# Antibody Fv design against an Enterococcus kinase

Target, a kinase from Enterococcus (possibly a single domain): MEVILLMGLQASGKSTFYKRYFSDSHLRLNLDMLNTRYKEKQLLSTCLEISQSVVIDNTNPTKLDRQRYFQLAGRADVTFIGYYFQSKLAECLKRNQQRTGQAHLPEIALKATAAKLELPDFDEGFSQLYYVTQTADQGFDIKEWENEI

Starting heavy (HC) and light (LC) variable domains, each numbered sequentially: VH: DVQLQESGPSLVKPSQTLSLTCSVTGDSIKSGTWSWIRKFPGNRLEYMGYVNYKGNIYYNPSLKSRISITRDTSKNQYYLDLNSVTTEDTATYYCANRLAEYWGQGTLVTVSA VL: DIVLTQSPATLSVTPGNSVSLSCRASQSVGPHFHWYQQKSHESPRLLIKYIYSSASGIPSRFSGSGSGTDFTLSINSVETEDFGMYFCQQSSSPNWTFGGGTKLEIK

Modelled complex:
Amino acid sequence: MEVILLMGLQASGKSTFYKRYFSDSHLRLNLDMLNTRYKEKQLLSTCLEISQSVVIDNTNPTKLDRQRYFQLAGRADVTFIGYYFQSKLAECLKRNQQRTGQAHLPEIALKATAAKLELPDFDEGFSQLYYVTQTADQGFDIKEWENEI
Amino acid sequence: DVQLQESGPSLVKPSQTLSLTCSVTGDSIKSGTWSWIRKFPGNRLEYMGYVNYKGNIYYNPSLKSRISITRDTSKNQYYLDLNSVTTEDTATYYCANRLAEYWGQGTLVTVSA
Amino acid sequence: DIVLTQSPATLSVTPGNSVSLSCRASQSVGPHFHWYQQKSHESPRLLIKYIYSSASGIPSRFSGSGSGTDFTLSINSVETEDFGMYFCQQSSSPNWTFGGGTKLEIK
């Protein structure tokens, strides 16, 4: 089974990416929807028990934040895959201004997350890592991760 | 533009080592990941392995006892060695980048006595 | 190994008509699914990457669809230059695998 971690600033395209590529095969775990770490942990534990592949659709900004998933799901039969979304603060702020309702976030929240972002590393426990950018036509470009940029 | 070019012998005898060179121009092999792929008679494609920007390698498990992929970053070349070949190794050999956006022209290698 | 099964093995089509080529994976491959074209005496050419995205310079008559394990390459209004072999390929594991190919030929 797979545990997929999406990483990056809010409004970087993570939820759209999930819906396009994984919504028919992977259960989405998203803290904005679940509201608590307790619900997230219980659902992840259930998915592990029944071998249900999942996507962790959160900002996951720091290595410490991501470590919780490796500790909870670190089993020989679990493959960890990471997708880091290009997180240019100015572009994400512009997209957030175009969002309405519950999707809109205060600018200070985006800035706070941007200040915390840490690039992923294979040494965290990922078997596969990818870098994702949004294209001008609202598509995605996916590149294999290189540890040194 | 990125270009890849295979070079090496077109005929190899059974039990010998098949050795090929891929010369890359228009990009540096110090970045990205660089692959060998072969196509058998009958249109079956087989991924053989890669060498990446750090010099880390991956080999297809079916070949791991016989294959070696190496590189020389000063020449911007990478290499395939396939040991102990048989007639079943007769194929067209391609070098390509990992994303397979760029392929060499391919070189037919025949293994026969 | 992830097995890719292409069908049909051969498609005969009159130029101007539309066709669909199928590929089934033995397990889910996420976005890491691609289509290649290979004409006689040429190297493979990337057509569609990551299920849906056209590679550089590919005509708009080529499109990809599918998800999970079932994937389709569609060619709208086949042109004479489109005849040749088509391969699907997965890159979700380090050991890439290819489908057995579909030959597109003139009817």

All structures and binding outcomes here are computed predictions, and none was tested experimentally.

1. The first candidate changed HC Gly32 to Lys, HC Thr33 to Asn and LC Ser92 to Ile. Predicted affinity was much higher than for the starting design, and all three substitutions were kept. In a shifted pose, HC Lys32 replaced a backbone hydrogen bond to target Glu146 with a salt bridge. HC Asn33 hydrogen-bonded to target Glu144 and the Trp145 backbone, where threonine had made no steady contact. LC Ile92 retained a backbone bond to target Gln128 and added packing against Glu2 and Phe22. Any of these could have contributed.

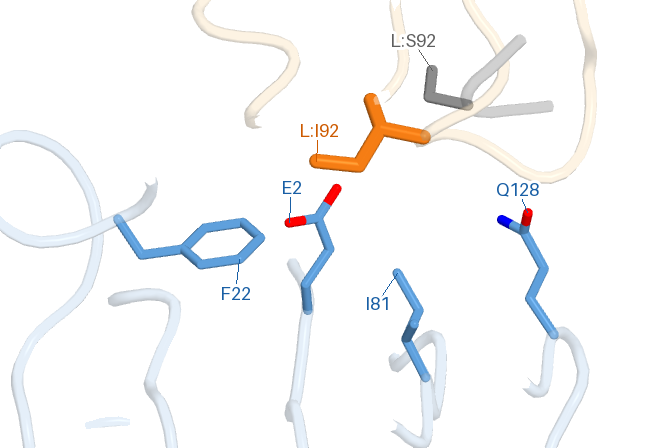
LC Ser92 to Ile near target Glu2, Phe22, Ile81 and Gln128, with the old side chain gray, the new one orange and target residues blue. These views use one predicted model apiece and draw its polar contacts as dashes; only those that persist from model to model count as bonds in the text.

2. HC Asn33 to Thr and LC Pro94 to Ala were tried together. The candidate ranked far worse than the best design so far. Threonine lost the hydrogen bonds to target Glu144 and Trp145, and neighboring HC bonds to target Trp145 and Asn147 also disappeared. Alanine gave up the proline's packing on target Thr79. The asparagine amide, which can both donate and accept hydrogen bonds, probably helped organize this patch.

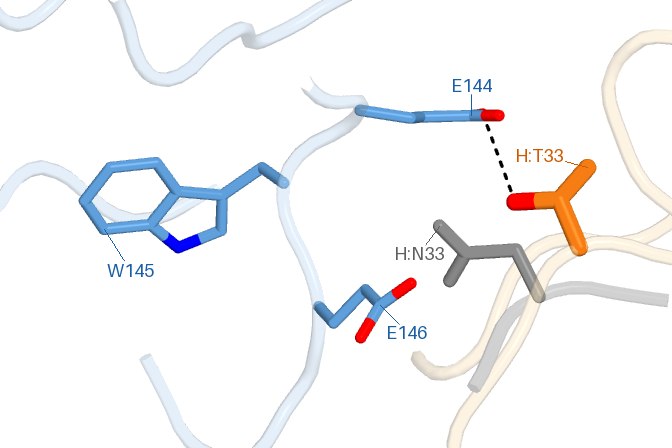
HC Asn33 to Thr beside target Glu144, Trp145 and Glu146.

3. HC Lys32 to Arg was combined with HC Tyr50 to Asp and LC Gly30 to Phe. Predicted affinity decreased sharply. Arginine preserved the salt bridge to target Glu146, aspartate lost only a marginal contact with target Ser127, and phenylalanine added packing on target Tyr21. These contacts did not explain the drop.

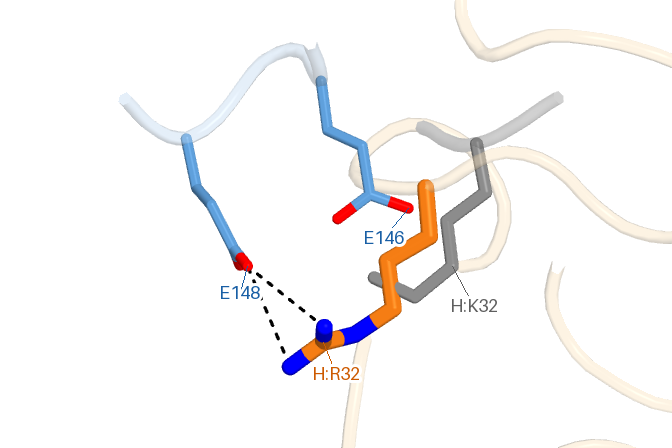
HC Lys32 to Arg near target Glu146 and Glu148.

4. This candidate carried HC Lys32 to Leu, LC Tyr50 to His and LC Ser91 to Thr. The set was predicted to destabilize the complex. Leucine still lay against target Glu146 but could not pair with its charge, and nearby HC hydrogen bonds to the target Trp145 and Asn147 backbones were lost. Histidine added a bond to the target Ile142 backbone, while threonine kept the backbone bond to target Gln128. The weakened HC network was the most apparent cost.

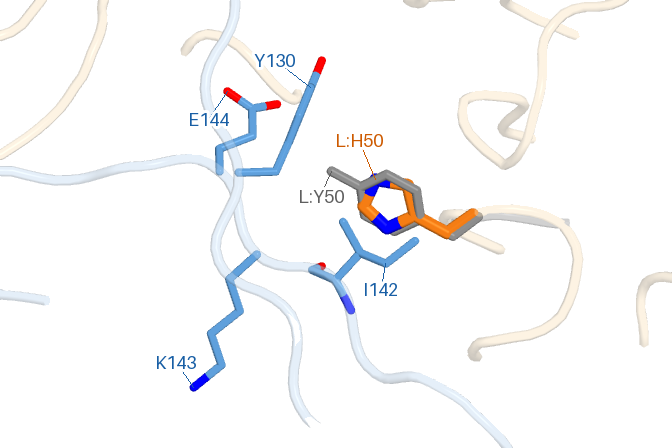
LC Tyr50 to His beside target Tyr130, Ile142, Lys143 and Glu144.

5. With LC Gly30 to His and LC Tyr50 to Glu, predicted affinity was much lower. Histidine gained packing and a hydrogen bond at target Tyr21. Glutamate still touched target Ile142 but brought a negative charge close to Asp141. The pose shifted, and although salt bridges formed elsewhere, HC hydrogen bonds to target Trp145 and Asn147 broke. Charge repulsion may have contributed to the rearrangement.

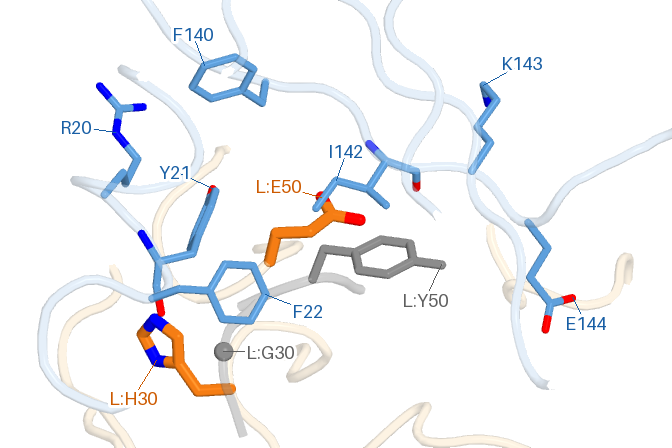
LC Tyr50 to Glu and LC Gly30 to His, with target residues including Tyr21, Phe22 and Ile142.

6. The next pair was HC Tyr53 to His and HC Arg98 to Lys. It ranked worse. In CDR-H2, the tyrosine had rested against target Phe122, Trp145, Glu146 and Asn147, whereas the smaller, more polar histidine reached only Glu146. Lysine maintained the salt bridge to target Glu144. The pose moved and HC Lys32 lost its own salt bridge, suggesting that a larger ring helped seat the heavy chain.

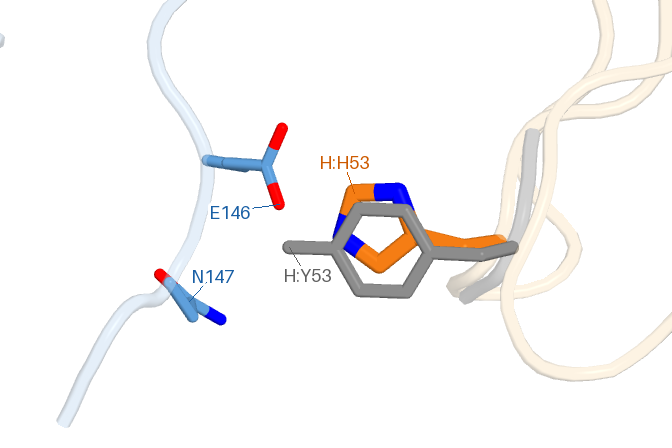
HC Tyr53 to His near target Glu146 and Asn147, with the old binder overlaid on the new pose.

7. Changing HC Asn52 to Lys and HC Lys54 to Met greatly decreased predicted affinity. The asparagine had packed against target Phe122, which its replacement only grazed. Neutral methionine lost the salt bridges from HC Lys54 to target Asp121 and Asp123, and contacts with target Trp145 also fell away. A positive charge moved two positions along the loop apparently could not serve the same acidic pair.

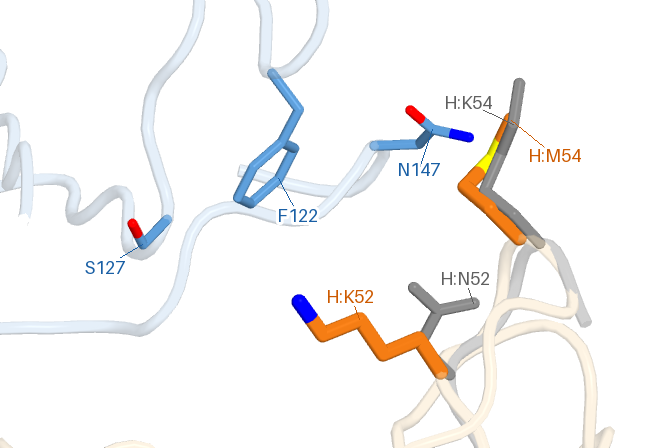
HC Lys54 to Met and HC Asn52 to Lys near target Phe122, Ser127 and Asn147, with the old binder overlaid on the new pose.

8. LC Pro31 to Arg was paired with LC Trp96 to Tyr. This candidate ranked far worse, and its position on the target could not be modelled reliably. The proline had nestled against target Tyr21, Phe22 and Ile142, while the tryptophan had only brushed target Gln128 and Glu144. A long, charged arginine was plausibly a poor match for the proline's hydrophobic site, though no new contacts could be assessed.

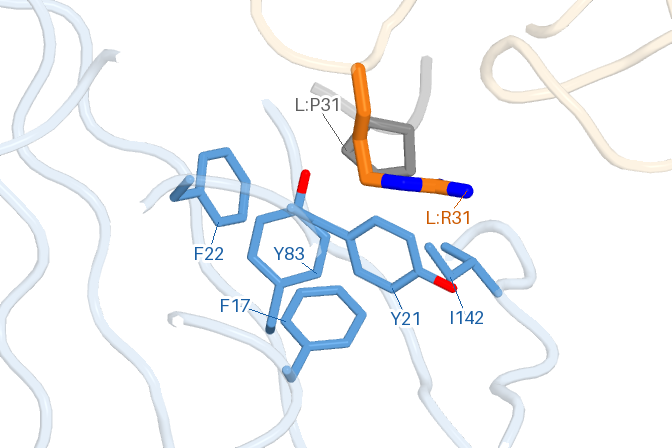
LC Pro31 to Arg among target Phe17, Tyr21, Phe22, Tyr83 and Ile142.

9. HC Lys32 to Gly and LC Ile92 to Ser restored two starting residues, alongside HC Leu99 to Ile. Predicted affinity was lower. Glycine made no steady contact with target Glu146, and serine lost the packing on target Glu2 and Phe22. HC Ile99 sat more closely against target Glu144, but HC Asn33 and Tyr53 both let go of target Trp145. As in candidate 4, removing the lysine coincided with a looser HC network.

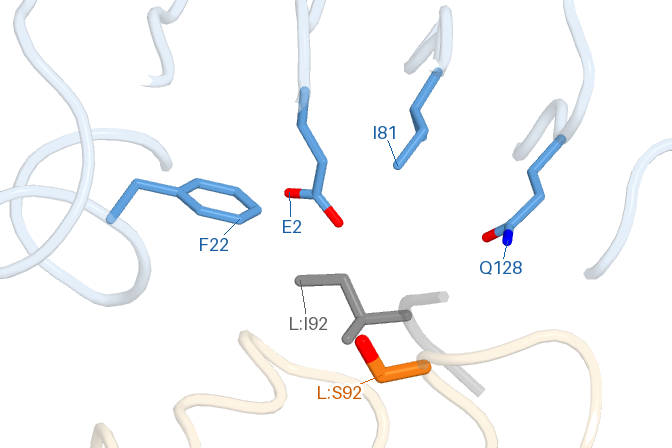
LC Ile92 to Ser near target Glu2, Phe22, Ile81 and Gln128.

10. Two adjacent CDR-L1 substitutions, LC Gly30 to Tyr and LC Pro31 to Asn, were predicted to destabilize the complex severely. No dependable binding pose emerged. Both glycine and proline have distinctive backbone preferences, so replacing them may have reshaped the loop as well as removing the proline's nonpolar fit against target Tyr21, Phe22 and Ile142.

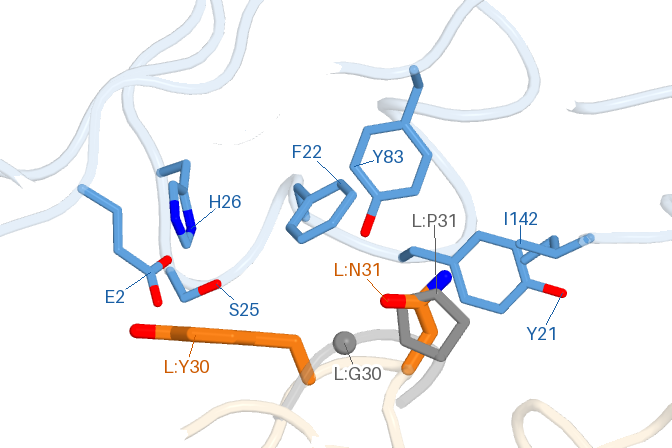
LC Pro31 to Asn and LC Gly30 to Tyr, with target residues including Tyr21, Phe22, Tyr83 and Ile142.

11. In CDR-L3, LC Ile92 to Ser was combined with LC Pro94 to Asn. Predicted affinity was essentially unchanged, and neither substitution was kept. Packing on target Glu2, Phe22 and Thr79 was lost, but the backbone bond from LC position 92 to target Gln128 survived. These side-chain contacts therefore looked dispensable, which pointed toward the HC substitutions as the likelier causes of the losses in candidates 2 and 9.

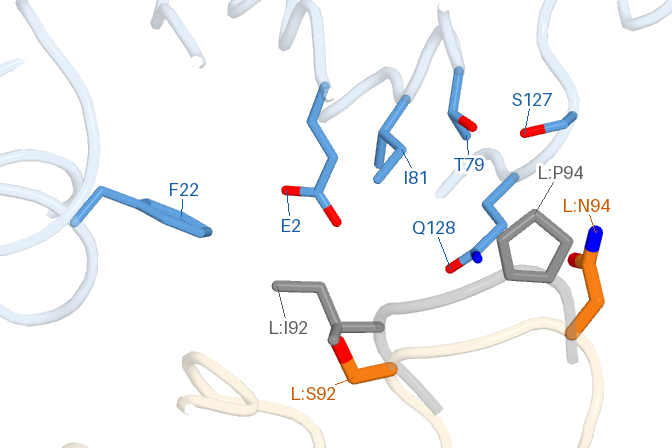
LC Ile92 to Ser and LC Pro94 to Asn, with target residues including Phe22, Thr79 and Gln128.

12. The substitutions here were HC Ser31 to Val, HC Asn33 to Tyr and LC Pro31 to Met. Predicted affinity fell steeply, and the pose was too uncertain to interpret. The original HC residues had bonded to target Glu144, Trp145 and Asn147, so both chains were disturbed at once. Although methionine is hydrophobic, it lacks the compact, rigid ring that had fitted against target Tyr21 and Phe22.

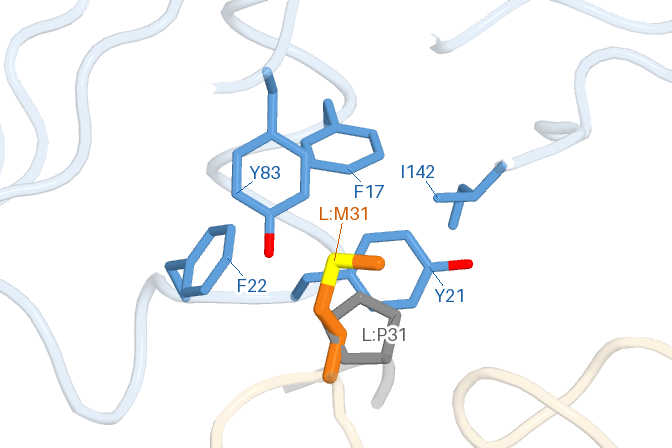
LC Pro31 to Met among target Phe17, Tyr21, Phe22, Tyr83 and Ile142.

13. A candidate with HC Ser31 to Gly, HC Asn52 to Asp and LC Ile51 to Lys ranked far worse. Glycine preserved the backbone bond to target Asn147, and lysine gained packing on target Tyr21. Aspartate lost contact with target Phe122, perhaps because its charge was unwelcome near Asp121 and Asp123. The HC salt bridge to target Glu146 and hydrogen bonds to Trp145 also disappeared.

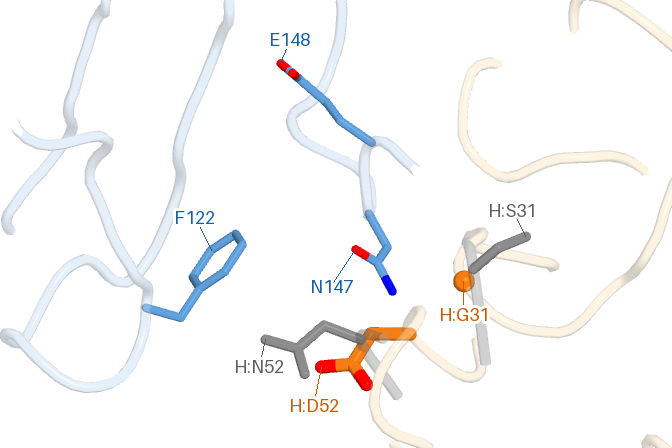
HC Ser31 to Gly and HC Asn52 to Asp near target Phe122, Asn147 and Glu148.

14. HC Tyr50 to Trp and LC Tyr50 to Asp together decreased predicted affinity. Tryptophan made no steady target contact, while aspartate still touched target Ile142 and some packing was gained elsewhere. The contacts offered no clear cause. As with glutamate in candidate 5, an acid may have suited this partly hydrophobic, partly acidic surface less well than tyrosine.

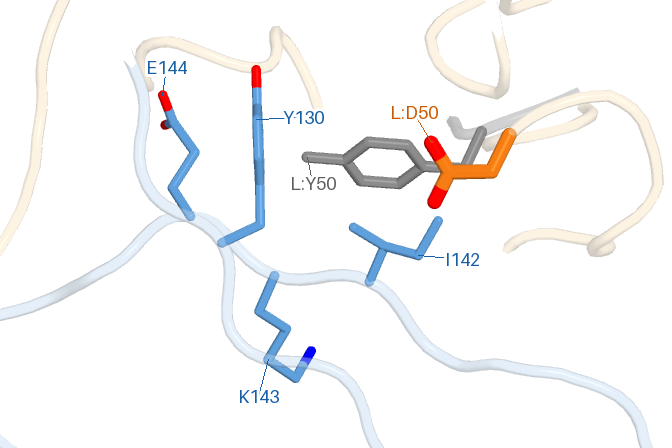
LC Tyr50 to Asp beside target Tyr130, Ile142, Lys143 and Glu144.

15. HC Tyr53 to Phe was tried with LC Phe33 to Leu. Predicted affinity increased, and this became the best design so far. HC Phe53 lost the hydrogen bond to target Trp145 but kept the packing against Phe122, Trp145, Glu146 and Asn147, suggesting that the ring mattered more than the hydroxyl. LC position 33 had no steady target contact before or after. It may have acted indirectly, since LC Tyr50 now packed against target Tyr130 and LC Trp96 bonded to target Gln128.

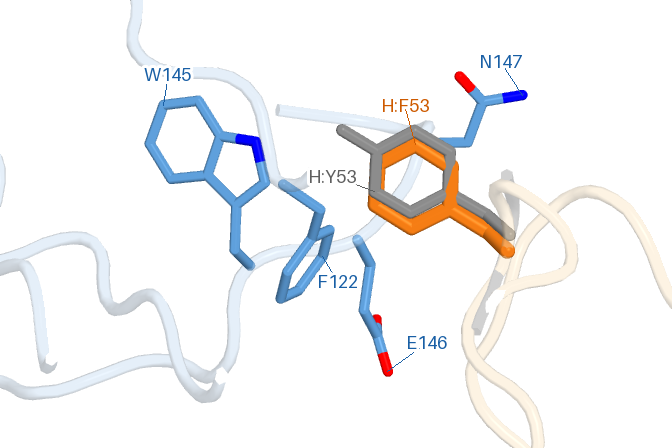
HC Tyr53 to Phe against target Phe122, Trp145, Glu146 and Asn147.

16. On that background, HC Tyr50 to Gln and LC Ser91 to Ala were introduced. The pair was predicted to stabilize the complex, and both were kept. Glutamine gave up a faint contact with target Ser127. Alanine retained the backbone bond to target Gln128, but the one to Tyr130 was lost. No added contact accounted for the improvement.

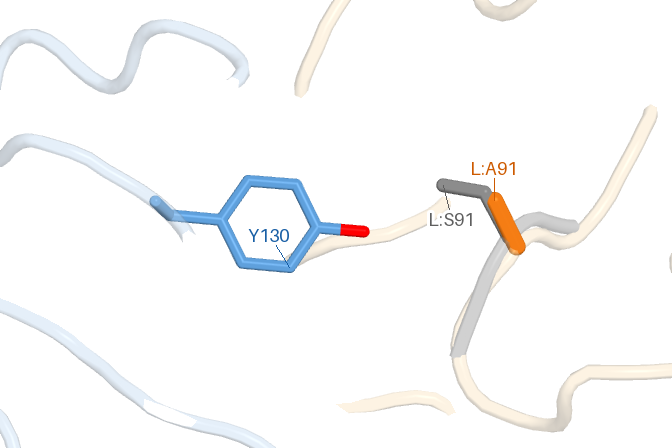
LC Ser91 to Ala beside target Tyr130.

Candidate 16 was the best overall, combining the substitutions of candidates 1, 15 and 16. It had a confidently modelled interface and much higher predicted affinity than the starting design.

Final sequences: VH: DVQLQESGPSLVKPSQTLSLTCSVTGDSIKSKNWSWIRKFPGNRLEYMGQVNFKGNIYYNPSLKSRISITRDTSKNQYYLDLNSVTTEDTATYYCANRLAEYWGQGTLVTVSA VL: DIVLTQSPATLSVTPGNSVSLSCRASQSVGPHLHWYQQKSHESPRLLIKYIYSSASGIPSRFSGSGSGTDFTLSINSVETEDFGMYFCQQAISPNWTFGGGTKLEIK

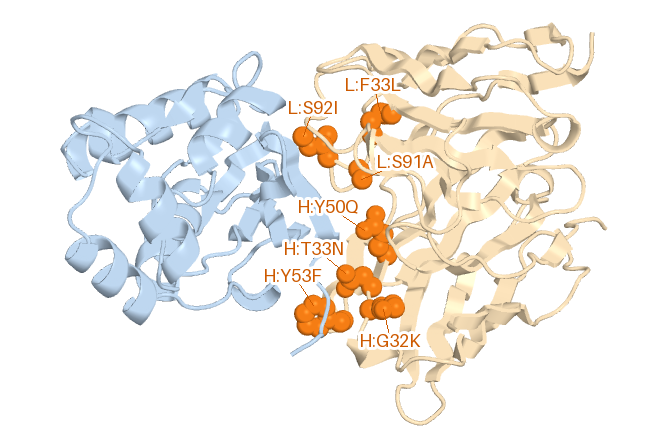
The final complex, with the target pale blue, the binder pale orange and side chains that differ from the start as orange spheres.

For the heavy chain, the predictions favored positive charges facing the target's acids: HC Lys32 at Glu146, HC Arg98 at Glu144, and HC Lys54 at Asp121 and Asp123. They also favored an amide at HC position 33 for target Glu144 and Trp145, a neutral HC Asn52 against target Phe122, and a phenyl ring at HC position 53 between target Phe122 and the Trp145 to Asn147 loop.

For the light chain, they favored compact LC Pro31 against target Tyr21, Phe22 and Ile142, with LC Gly30 beside it. Aromatic LC His32 and Tyr50 covered target Tyr83, Tyr130 and Ile142. CDR-L3 held target Gln128 through backbone bonds and LC Trp96, while the side chains at LC positions 92 and 94 appeared more tolerant of change.

The predictions argued against replacing LC Pro31, enlarging LC Gly30, placing acids at LC position 50 or HC positions 50 and 52, and removing the charges at HC positions 32 and 54. Because substitutions were always made in groups, each of these preferences remained an inference.